# Designing an antibody Fv against a Flavicella FKBP-type isomerase

The target is an FKBP-type peptidyl-prolyl cis-trans isomerase from Flavicella, possibly a single domain of it. The site combines a helical face with neighbouring loops.

Target sequence: MRVSIFFLCFVFLYSCKDLEPRKPVNLPKKSELQQSIELNKQLFGYEQELIEQYIKLDTLYSYTNSHKGFWYSYIHKKEKGVTPVKGNTVTFEQEILALDGTVLYDKDRIGQRKYVVDKEHITKGLKEGIKLMKVGEEMKFIFSSFVAFRMNGDNEGIIRENEPVICKLKLIEINNN

Starting Fv: VH: EVKLLESGPGLVAPSESLSITCTISGFSFDLAIISWIRQPPGKGLEWLGVILPFNLKFFNSLFKSRLSITRDNSKSQVFLEMDSLQTDDTAMYYCAKTTTQGTLDYWGQGTSVTVSS VL: EIVMTQSPKFMSTSIGDRVNITCKATQNVKRYLTWYQQKPGQSPQALIFLASSRHTGVPARFTGSGSGTDFTLTINNVKSEDLADYFCLQSLDYPYTFGSGTKLEIK

A model of the two together, with the target as the first chain:
């Protein structure tokens, strides 16, 4: 198994023996694949607890569970408008934060992004989250790492492996063509 | 505004235990990552350990058998305890807020601990 | 454990000079390297994080470079307030480890 799991704080599973109970000599051995599956379940569970705690603490917002690996709330909601569909070109701004509130990428560093819905590569979370938005809306998303930057993090190393992120997104424009 | 403040005993006798409290304000404490660092007089910095949300902890292997780090979210406090102090444990002790990238981006002012008979 | 080798241990320089301080890691730490400044009688403060990003309020004369195992902090146009100890810290893996430090003196 070559699935490498790099986590911001999960080195303990590979480097710290006192976080695992001492096992009797006669315990059954597991395959490397089975051990990797069990490690992934533990890391998934911890990430879910972090997200749930963030939602509980963020009492200014009422979050909806998308059941697609992300949660969302509105910063500024519009009652009327259309949402993007496949083939539309959307223009949006975003800011990305860690769960502790640290700004990982601000709007100026990212700039405005253009994306052709379902026709270009983008993270799974953004792909599905953008489809919820009307022009002029601002939304606050919480993306699990599995629908964001996954086990490799971002290319620049600013977002770590298996790091959930908060994304504040503003949809500026939808163009048909 | 992020602030951290260490409070410790000042003077400790050899073989006794050390207890230092880090009190934190200006950010969401429950999801915070807090590291402990020390600096012996005239020497460099030594990373002691870290506590993450849900009491996940990692320690410097040199101090692991003597260290305990705990947190109390209701008080916004992190605690460092160290057993069996010797004179070479004399140092300035710091707590620091740690980013997910591992940067110690806000430090307390430190508390001086002297281990002497 | 990842060992950080920092050099020089001591440096004496003049106002206006350019100074280079280096850290070498025993293992690839990617970009997870932070430079700290500690002025006399003060707590350390972050200068450069992720190898090359300036922390809030840090003057542009401080620059960081490198990745992997070799990292450099450069101080351009040294000023009297730059009298300090400088430390690197790797944060790829626990335990995090500091370099031994560089004492910068101004002639």
């Amino acid at each position: 198994m070559r699935v490498s799991i790099f986590f911001l704080c999960f080195v303990f599973l590979y480097s710290c023996k006192d976080l695992e109970p001492r096992k009797p000599v006669n315990l059954p051995k597991k395959s490397e694949l089975q051990q990797s599956i069990e490690l992934n379940k533990q890391l998934f569970g911890y990430e879910q607890e972090l997200i749930e705690q963030y939602i509980k603490l963020d009492t200014l917002y009422s979050y909806t569970n998308s059941h697609k690996g992300f949660w969302y709330s509105y910063i500024h909601k519009k009652e009327k408008g259309v949402t993007p569909v496949k083939g539309n070109t959307v223009t949006f701004e975003q800011e990305i934060l860690a769960l502790d509130g640290t700004v990982l990428y601000d709007k100026d560093r990212i700039g405005q992004r253009k994306y052709v819905v379902d026709k270009e590569h983008i993270t799974k979370g953004l792909k599905e989250g953008i489809k919820l938005m009307k022009v002029g809306e601002e939304m606050k998303f919480i993306f699990s790492s599995f629908v964001a930057f996954r086990m490799n993090g971002d290319n620049e190393g600013i977002i770590r492996e298996n790091e959930p992120v908060i994304c504040k997104l503003k949809l500026i424009e939808i163009n048909n063509n | 505004e992020v602030k951290l403040l260490e409070s410790g005993p000042g003077l400790v006798a050899p073989s006794e235990s050390l207890s230092i409290t880090c009190t934190i304000s200006g950010f969401s404490f429950d999801l915070a990552i807090i590291s402990w660092i020390r600096q012996p007089p005239g020497k460099g910095l030594e990373w002691l350990g870290v506590i993450l949300p849900f009491n996940l902890k990692f320690f410097n292997s040199l101090f692991k058998s003597r260290l305990s780090i705990t947190r109390d979210n209701s008080k916004s406090q992190v605690f460092l305890e160290m057993d069996s102090l010797q004179t070479d444990d004399t140092a300035m002790y710091y707590c620091a807020k740690t980013t997910t990238q591992g940067t110690l981006d806000y430090w307390g002012q430190g508390t001086s601990v002297t281990v002497s008979s | 454990e990842i060992v950080m080798t920092q050099s020089p241990k001591f440096m004496s320089t003049s106002i206006g000079d350019r100074v280079n301080i280096t850290c070498k890691a025993t293992q690839n730490v990617k970009r997870y390297l932070t430079w700290y400044q500690q002025k006399p009688g003060q707590s350390p403060q972050a200068l450069i994080f992720l190898a090359s990003s300036r922390h809030t309020g840090v003057p542009a004369r401080f620059t960081g470079s490198g990745s992997g195992t070799d990292f450099t902090l450069t101080i351009n146009n040294v000023k009297s307030e730059d009298l300090a100890d400088y430390f690197c810290l790797q944060s790829l893996d626990y335990p995090y480890t500091f370099g031994s430090g560089t004492k910068l003196e101004i002639k």

Numbering runs sequentially along each chain, without an antibody numbering scheme. Binder residues are marked VH or VL, and unmarked residues belong to the target. Every structure and outcome here is computed, and none is measured in a laboratory. Each candidate is compared with the working design, the best so far.

## CDR-H3 and its neighbours

Do VH I33Y and VH Q101R make a stronger binder than the starting design, or a weaker one?

Result: A stronger one, by prediction, and both carry forward. VH Q101 hydrogen-bonds to the I158 backbone, whereas the arginine lies against L104 and forms a salt bridge with E163. The pose shifts, bringing VH T100 onto A98 and D100. VH position 33 makes no steady contact either way, so charge pairing is the likelier, though unisolated, cause.

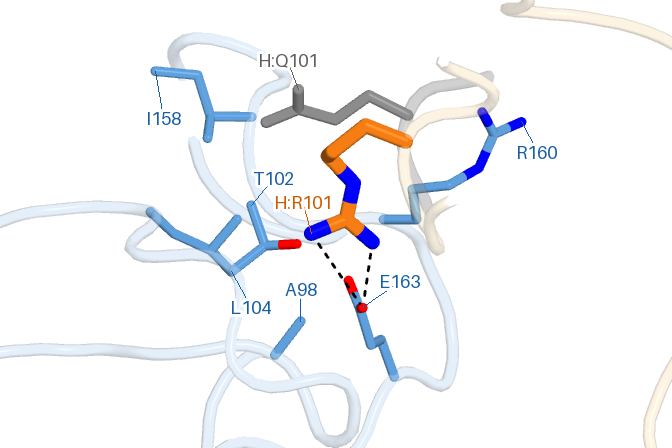
VH Q101R near L104, I158 and E163, with the old side chain gray, the new one orange and target residues blue. Here and below, any dashes link polar atoms that lie close in one sampled model; the discussion ignores those that don't recur across predictions.

Are VH F54N and VH R101Y together enhancing, neutral or detrimental to affinity?

Result: Predicted to be strongly detrimental, with no reliable pose. VH F54 normally covers Y46, E49, L50 and Q53 on the helix. Small, polar asparagine probably cannot replace that ring, and tyrosine has no charge to offer E163.

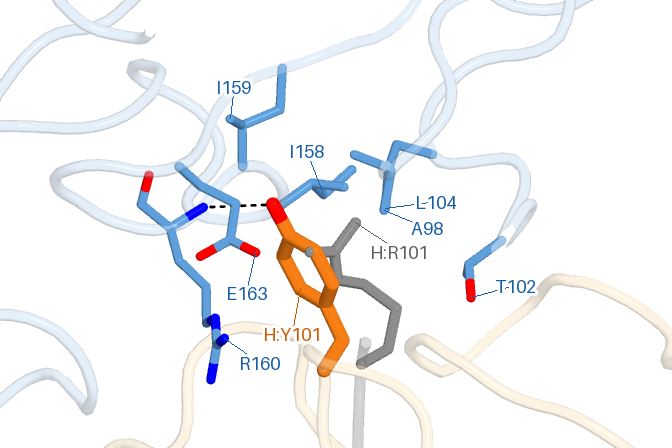
VH R101Y near L104, R160 and E163.

Does the Fv hold on more tightly with VH P53K, VH T100V and VL L50S?

Result: Seemingly not; the modelled grip loosens greatly and no dependable pose emerges. VH P53 normally touches L50 and bonds to Y46 through its backbone, while VH T100 bonds to D100. VL L50 only grazes I158. Lysine may suit the hydrophobic patch poorly, but the three effects cannot be separated.

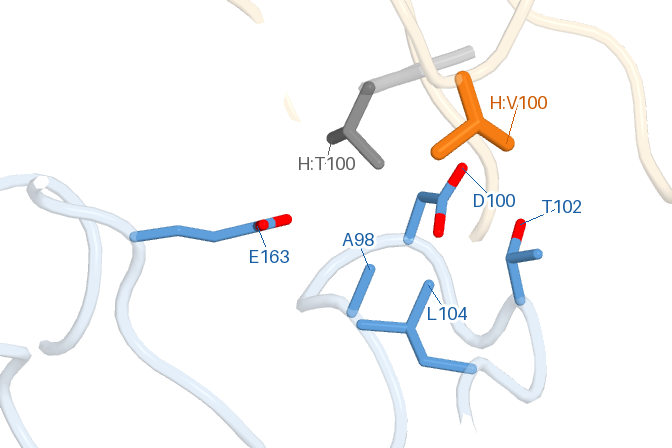
VH T100V near A98 and D100.

Which better describes the candidate with VH R101Q, VL Y32H and VL L92Y: stronger or weaker?

Result: Weaker, as predicted. Glutamine reduces the E163 salt bridge to a hydrogen bond, a plausible cost. Histidine keeps the tyrosine's bond to the G157 backbone and adds one to R160, but loses the bond to I158. VL position 92 still binds R160 through its backbone.

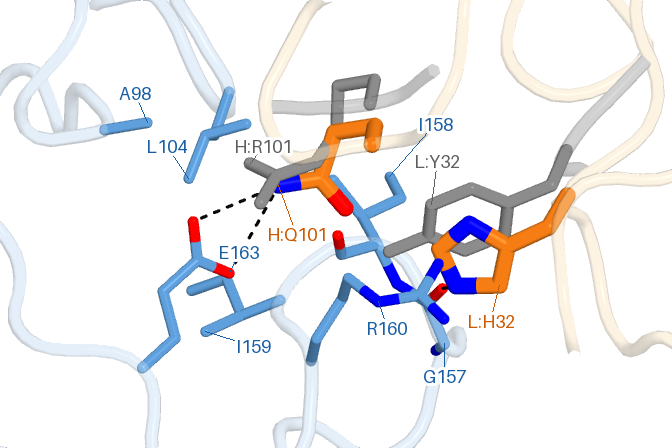
VH R101Q and VL Y32H near G157, I158, R160 and E163.

## The heavy-chain loops

How do VH L31M and VH P53Y affect affinity?

Result: The computed effect is detrimental. VH L31 rests on Q53, Y54 and L57, but methionine keeps only Q53. Tyrosine gives up the proline's L50 contact and merely brushes Y46. The pose shifts and neighbouring helix contacts go too, suggesting a poorer fit to this surface.

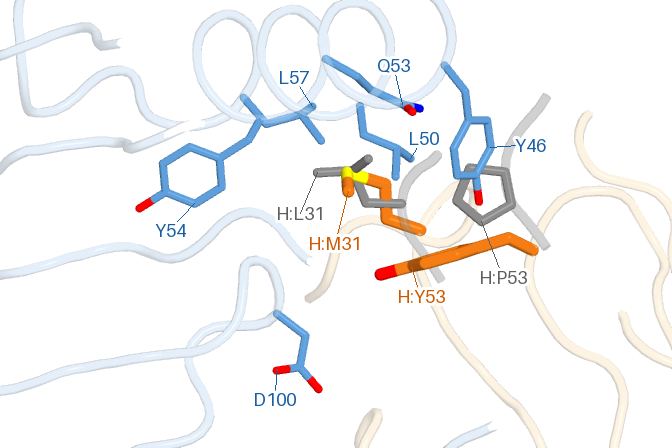
VH L31M and VH P53Y near Y46, L50, Q53, Y54 and L57.

Do VH R101F and VL K30H tighten the hold?

Result: Seemingly not; the predicted grip loosens. Phenylalanine lies against T102, L104 and R160 but cannot form the E163 salt bridge. VL position 30 moves from grazing G157 to touching R22 and P28. In the shifted pose VH T100 loses its bonds to D100, and the added packing apparently fails to compensate.

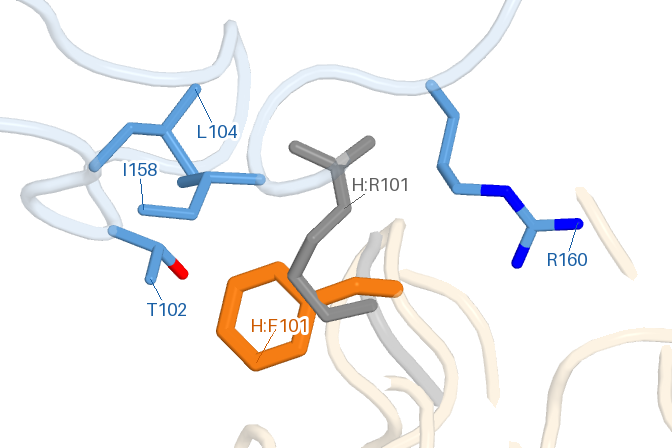
VH R101F near T102, L104 and R160, with the old binder laid onto the new pose.

Is the candidate with VH T100A and VL L92Y stronger or weaker?

Result: Far weaker in prediction, without a trustworthy pose. Alanine offers less to pack against A98 and D100 than threonine does. The tyrosine could also contribute, although VL L92 binds R160 only through its backbone.

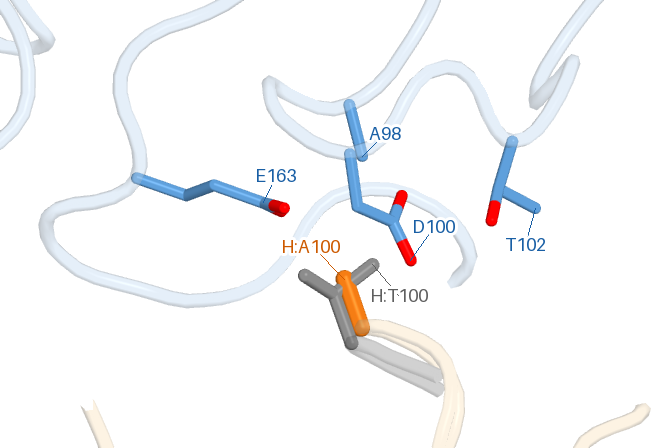
VH T100A near A98 and D100.

Are VH T100R, VL K30T and VL L92Y enhancing, neutral or detrimental?

Result: Strongly detrimental, as modelled. Arginine keeps the backbone bond to D100 but leaves A98, reaching E163 and the backbones of E161 and N162. VL T30 makes no steady contact, and VL Y92 keeps the R160 bond. Lost packing at A98 may matter, though the tyrosine, shared with two earlier weaker candidates, is also suspect.

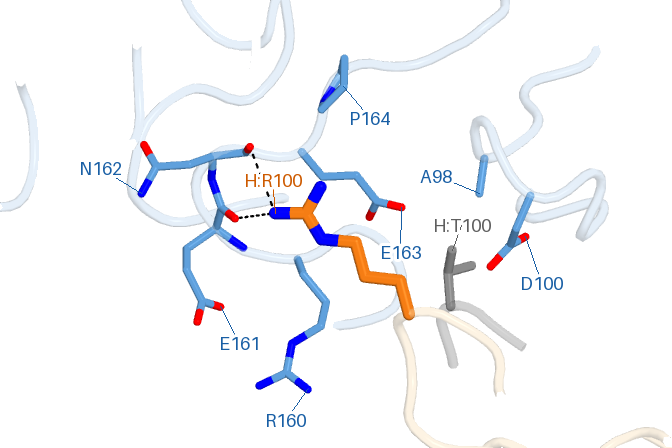
VH T100R near A98, D100, E161, N162 and E163.

Does the Fv grip more tightly with VH P53F, VH F54K and VL S91L?

Result: Seemingly not; its computed hold slackens. VH F53 takes over the helix patch that VH F54 covered, lysine pairs with E49, and VL L91 keeps the backbone bond to R160. However, the pose shifts and VH T100 loses A98 and its backbone bond to D100. Moving the ring along the loop may disturb the fit elsewhere.

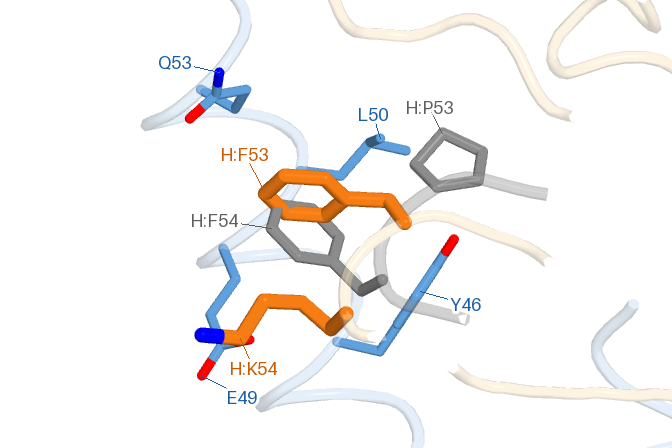
VH P53F and VH F54K near Y46, E49, L50 and Q53.

## The light chain and CDR-H3

Do VL S53R and VL D93S give a stronger binder or a weaker one?

Result: A stronger one is predicted, and both join the working design. VL S53 has no steady contact, while arginine reaches the V103 and L104 backbones, despite the like charge of nearby R109. Its long side chain suits donating hydrogen bonds to backbone carbonyls, which probably helps. VL position 93 loses only glancing contacts with M1 and R160.

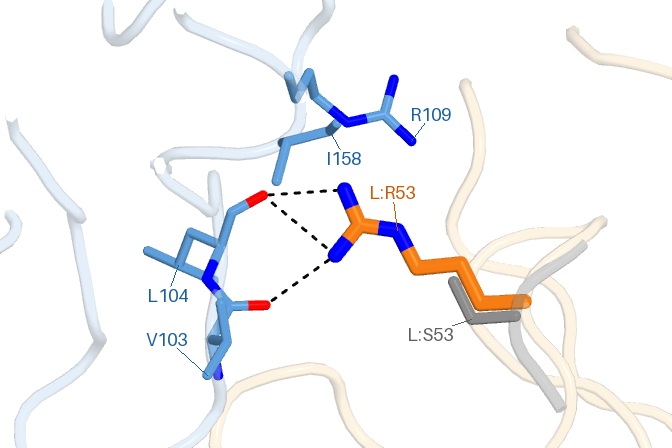
VL S53R near V103, L104 and R109.

How should VH T100L, VL L92S and VL P95L be classed for their effect on affinity?

Result: As enhancing, by prediction, and all three are kept. VH L100 lacks threonine's side-chain bond to D100 but retains the backbone bonds to D100 and R160 and extends the packing to L99. Hydrophobic reach may therefore count for more here than a hydroxyl. VL S92 preserves the R160 bond and VL L95 newly touches E32, so no single mutation earns the credit.

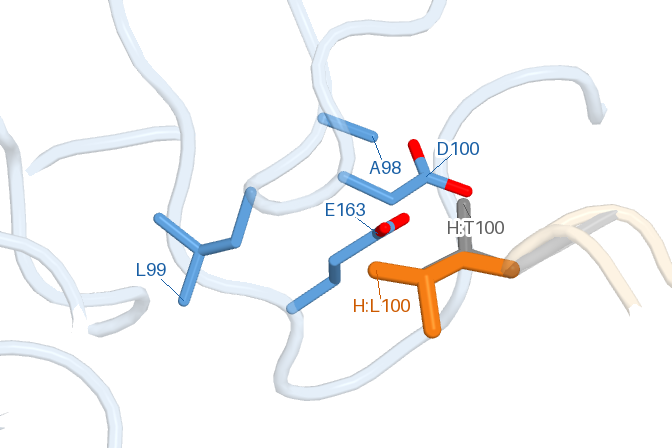
VH T100L near A98, L99 and D100, with the old binder laid onto the new pose.

## The helical face and the flanking loops

Do VH S28R and VH L52V give a firmer hold?

Result: Seemingly not; the predicted grip is much looser. Arginine settles on L57, which serine only grazes. The shorter valine loses leucine's contact with L39 and scarcely reaches L43. That gap may hurt, but these modest changes do not explain so large a decline.

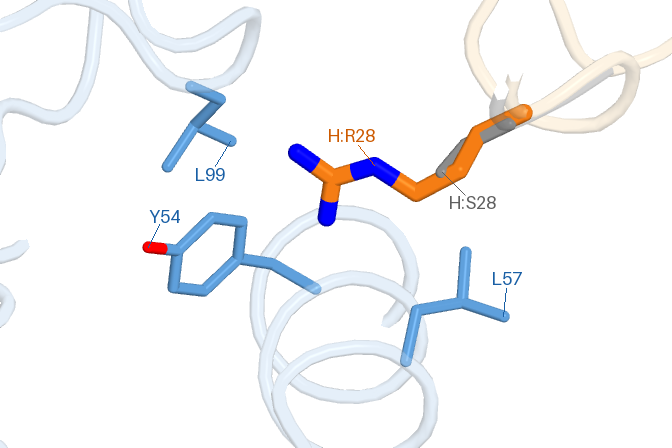
VH S28R near Y54, L57 and L99.

Stronger or weaker: which describes the candidate with VH L56N and VL R53Y?

Result: Far weaker by prediction, with no reliable pose. VH L56 normally sits among L39, Q42, L43 and Y46, a largely hydrophobic patch that probably disfavors asparagine. Tyrosine is also unlikely to reproduce the arginine's bonds to the V103 and L104 backbones.

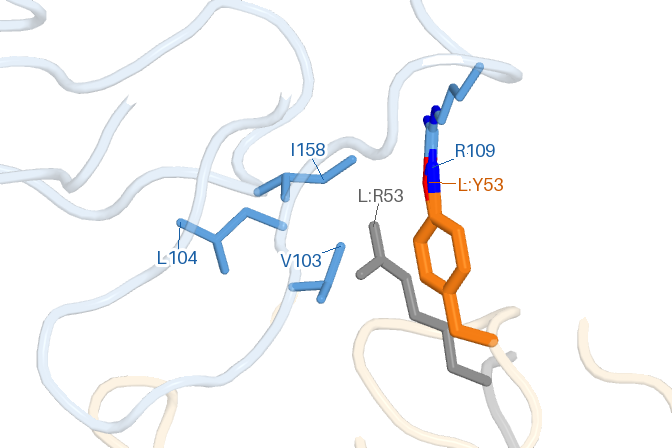
VL R53Y near V103, L104 and R109.

What do VH F58Y and VL R53A do to affinity?

Result: The modelled effect is strongly detrimental. VH F58 lies on Q35, S36 and L39, yet tyrosine, only a hydroxyl larger, makes no steady contact. Alanine loses the bonds to V103 and L104, and VL R31 and VL Y32 stop packing against I158. Both sides of the interface appear to suffer.

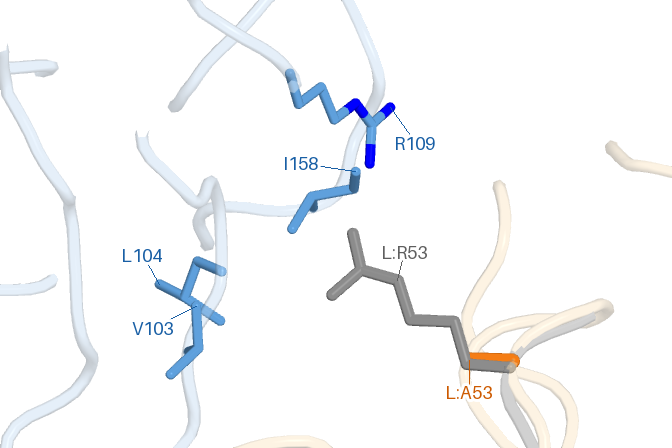
VL R53A near V103, L104 and R109.

Does the candidate with VH F54A and VH F58I hold on more tightly?

Result: Seemingly not; its grip is expected to loosen. Alanine abandons the patch from Y46 to Q53, and isoleucine leaves Q35, S36 and L39 for a faint touch on Q42. The pose shifts and VL K30 gains a salt bridge with E161, apparently too little to replace two rings on the helix.

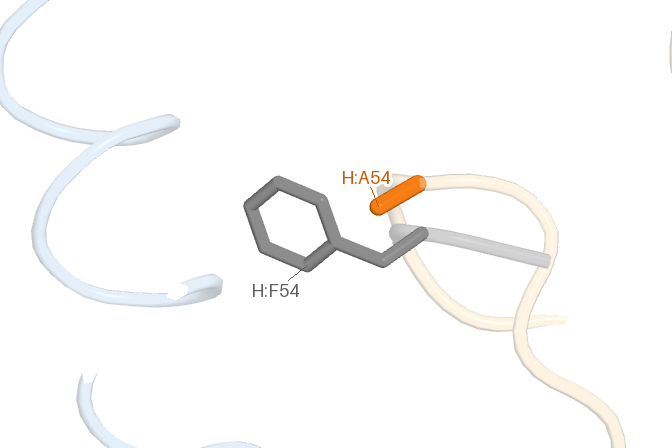
VH F54A, with the old binder laid onto the new pose and no target residue close enough to draw.

Do VH S28R, VH R101V and VL S91F make a stronger binder or a weaker one?

Result: A far weaker one, as computed. Valine touches only T102, giving up VH R101's contacts with L104, I158, R160 and E163, which is a likely cost. VH R28 again rests on L57, and VL F91 keeps the backbone bond to R160. The pose shifts, pulling VH P53 and VH F54 off L50.

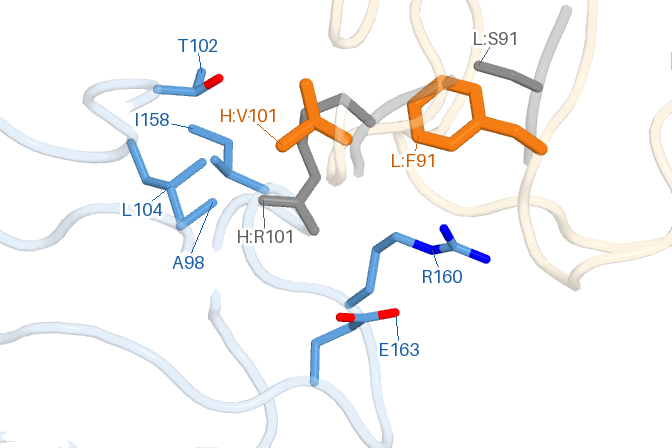
VH R101V and VL S91F near T102, L104, R160 and E163.

## The whole interface

The best design carries VH I33Y, VH T100L, VH Q101R, VL S53R, VL L92S, VL D93S and VL P95L. It is predicted to bind far better than the start, with a confidently modelled interface.

Final Fv: VH: EVKLLESGPGLVAPSESLSITCTISGFSFDLAYISWIRQPPGKGLEWLGVILPFNLKFFNSLFKSRLSITRDNSKSQVFLEMDSLQTDDTAMYYCAKTTLRGTLDYWGQGTSVTVSS VL: EIVMTQSPKFMSTSIGDRVNITCKATQNVKRYLTWYQQKPGQSPQALIFLASRRHTGVPARFTGSGSGTDFTLTINNVKSEDLADYFCLQSSSYLYTFGSGTKLEIK

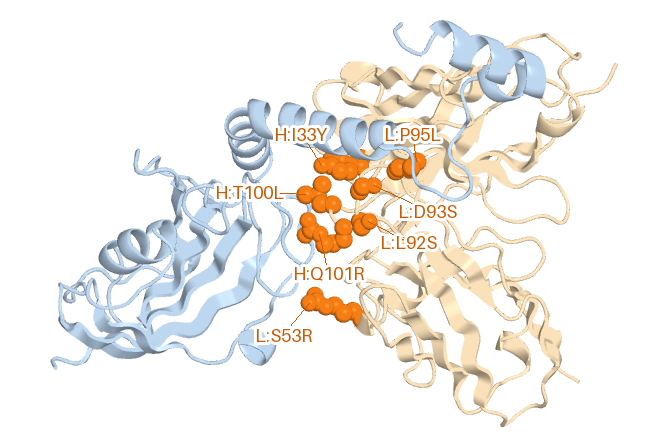
The final complex, with the target pale blue, the binder pale orange and side chains that differ from the start as orange spheres.

What does this target want from a binder?

Along the helix, the predictions favor hydrophobic side chains: phenylalanine at VH 54 and VH 58, leucine at VH 31, VH 52 and VH 56, and proline at VH 53. At the loops, they favor leucine at VH 100 against A98 and L99, arginine at VH 101 to pair with E163, and arginine at VL 53 to reach the V103 and L104 backbones. VL Y32 bonds to G157 and I158, while VL 91 and VL 92 hold R160 through their backbones.

Because the mutations come in groups, these preferences are inferences. The predictions disfavor smaller or more polar replacements along the helix, bulky residues at VH 53, arginine at VH 28, tyrosine at VL 92, and giving up the arginine at either VH 101 or VL 53.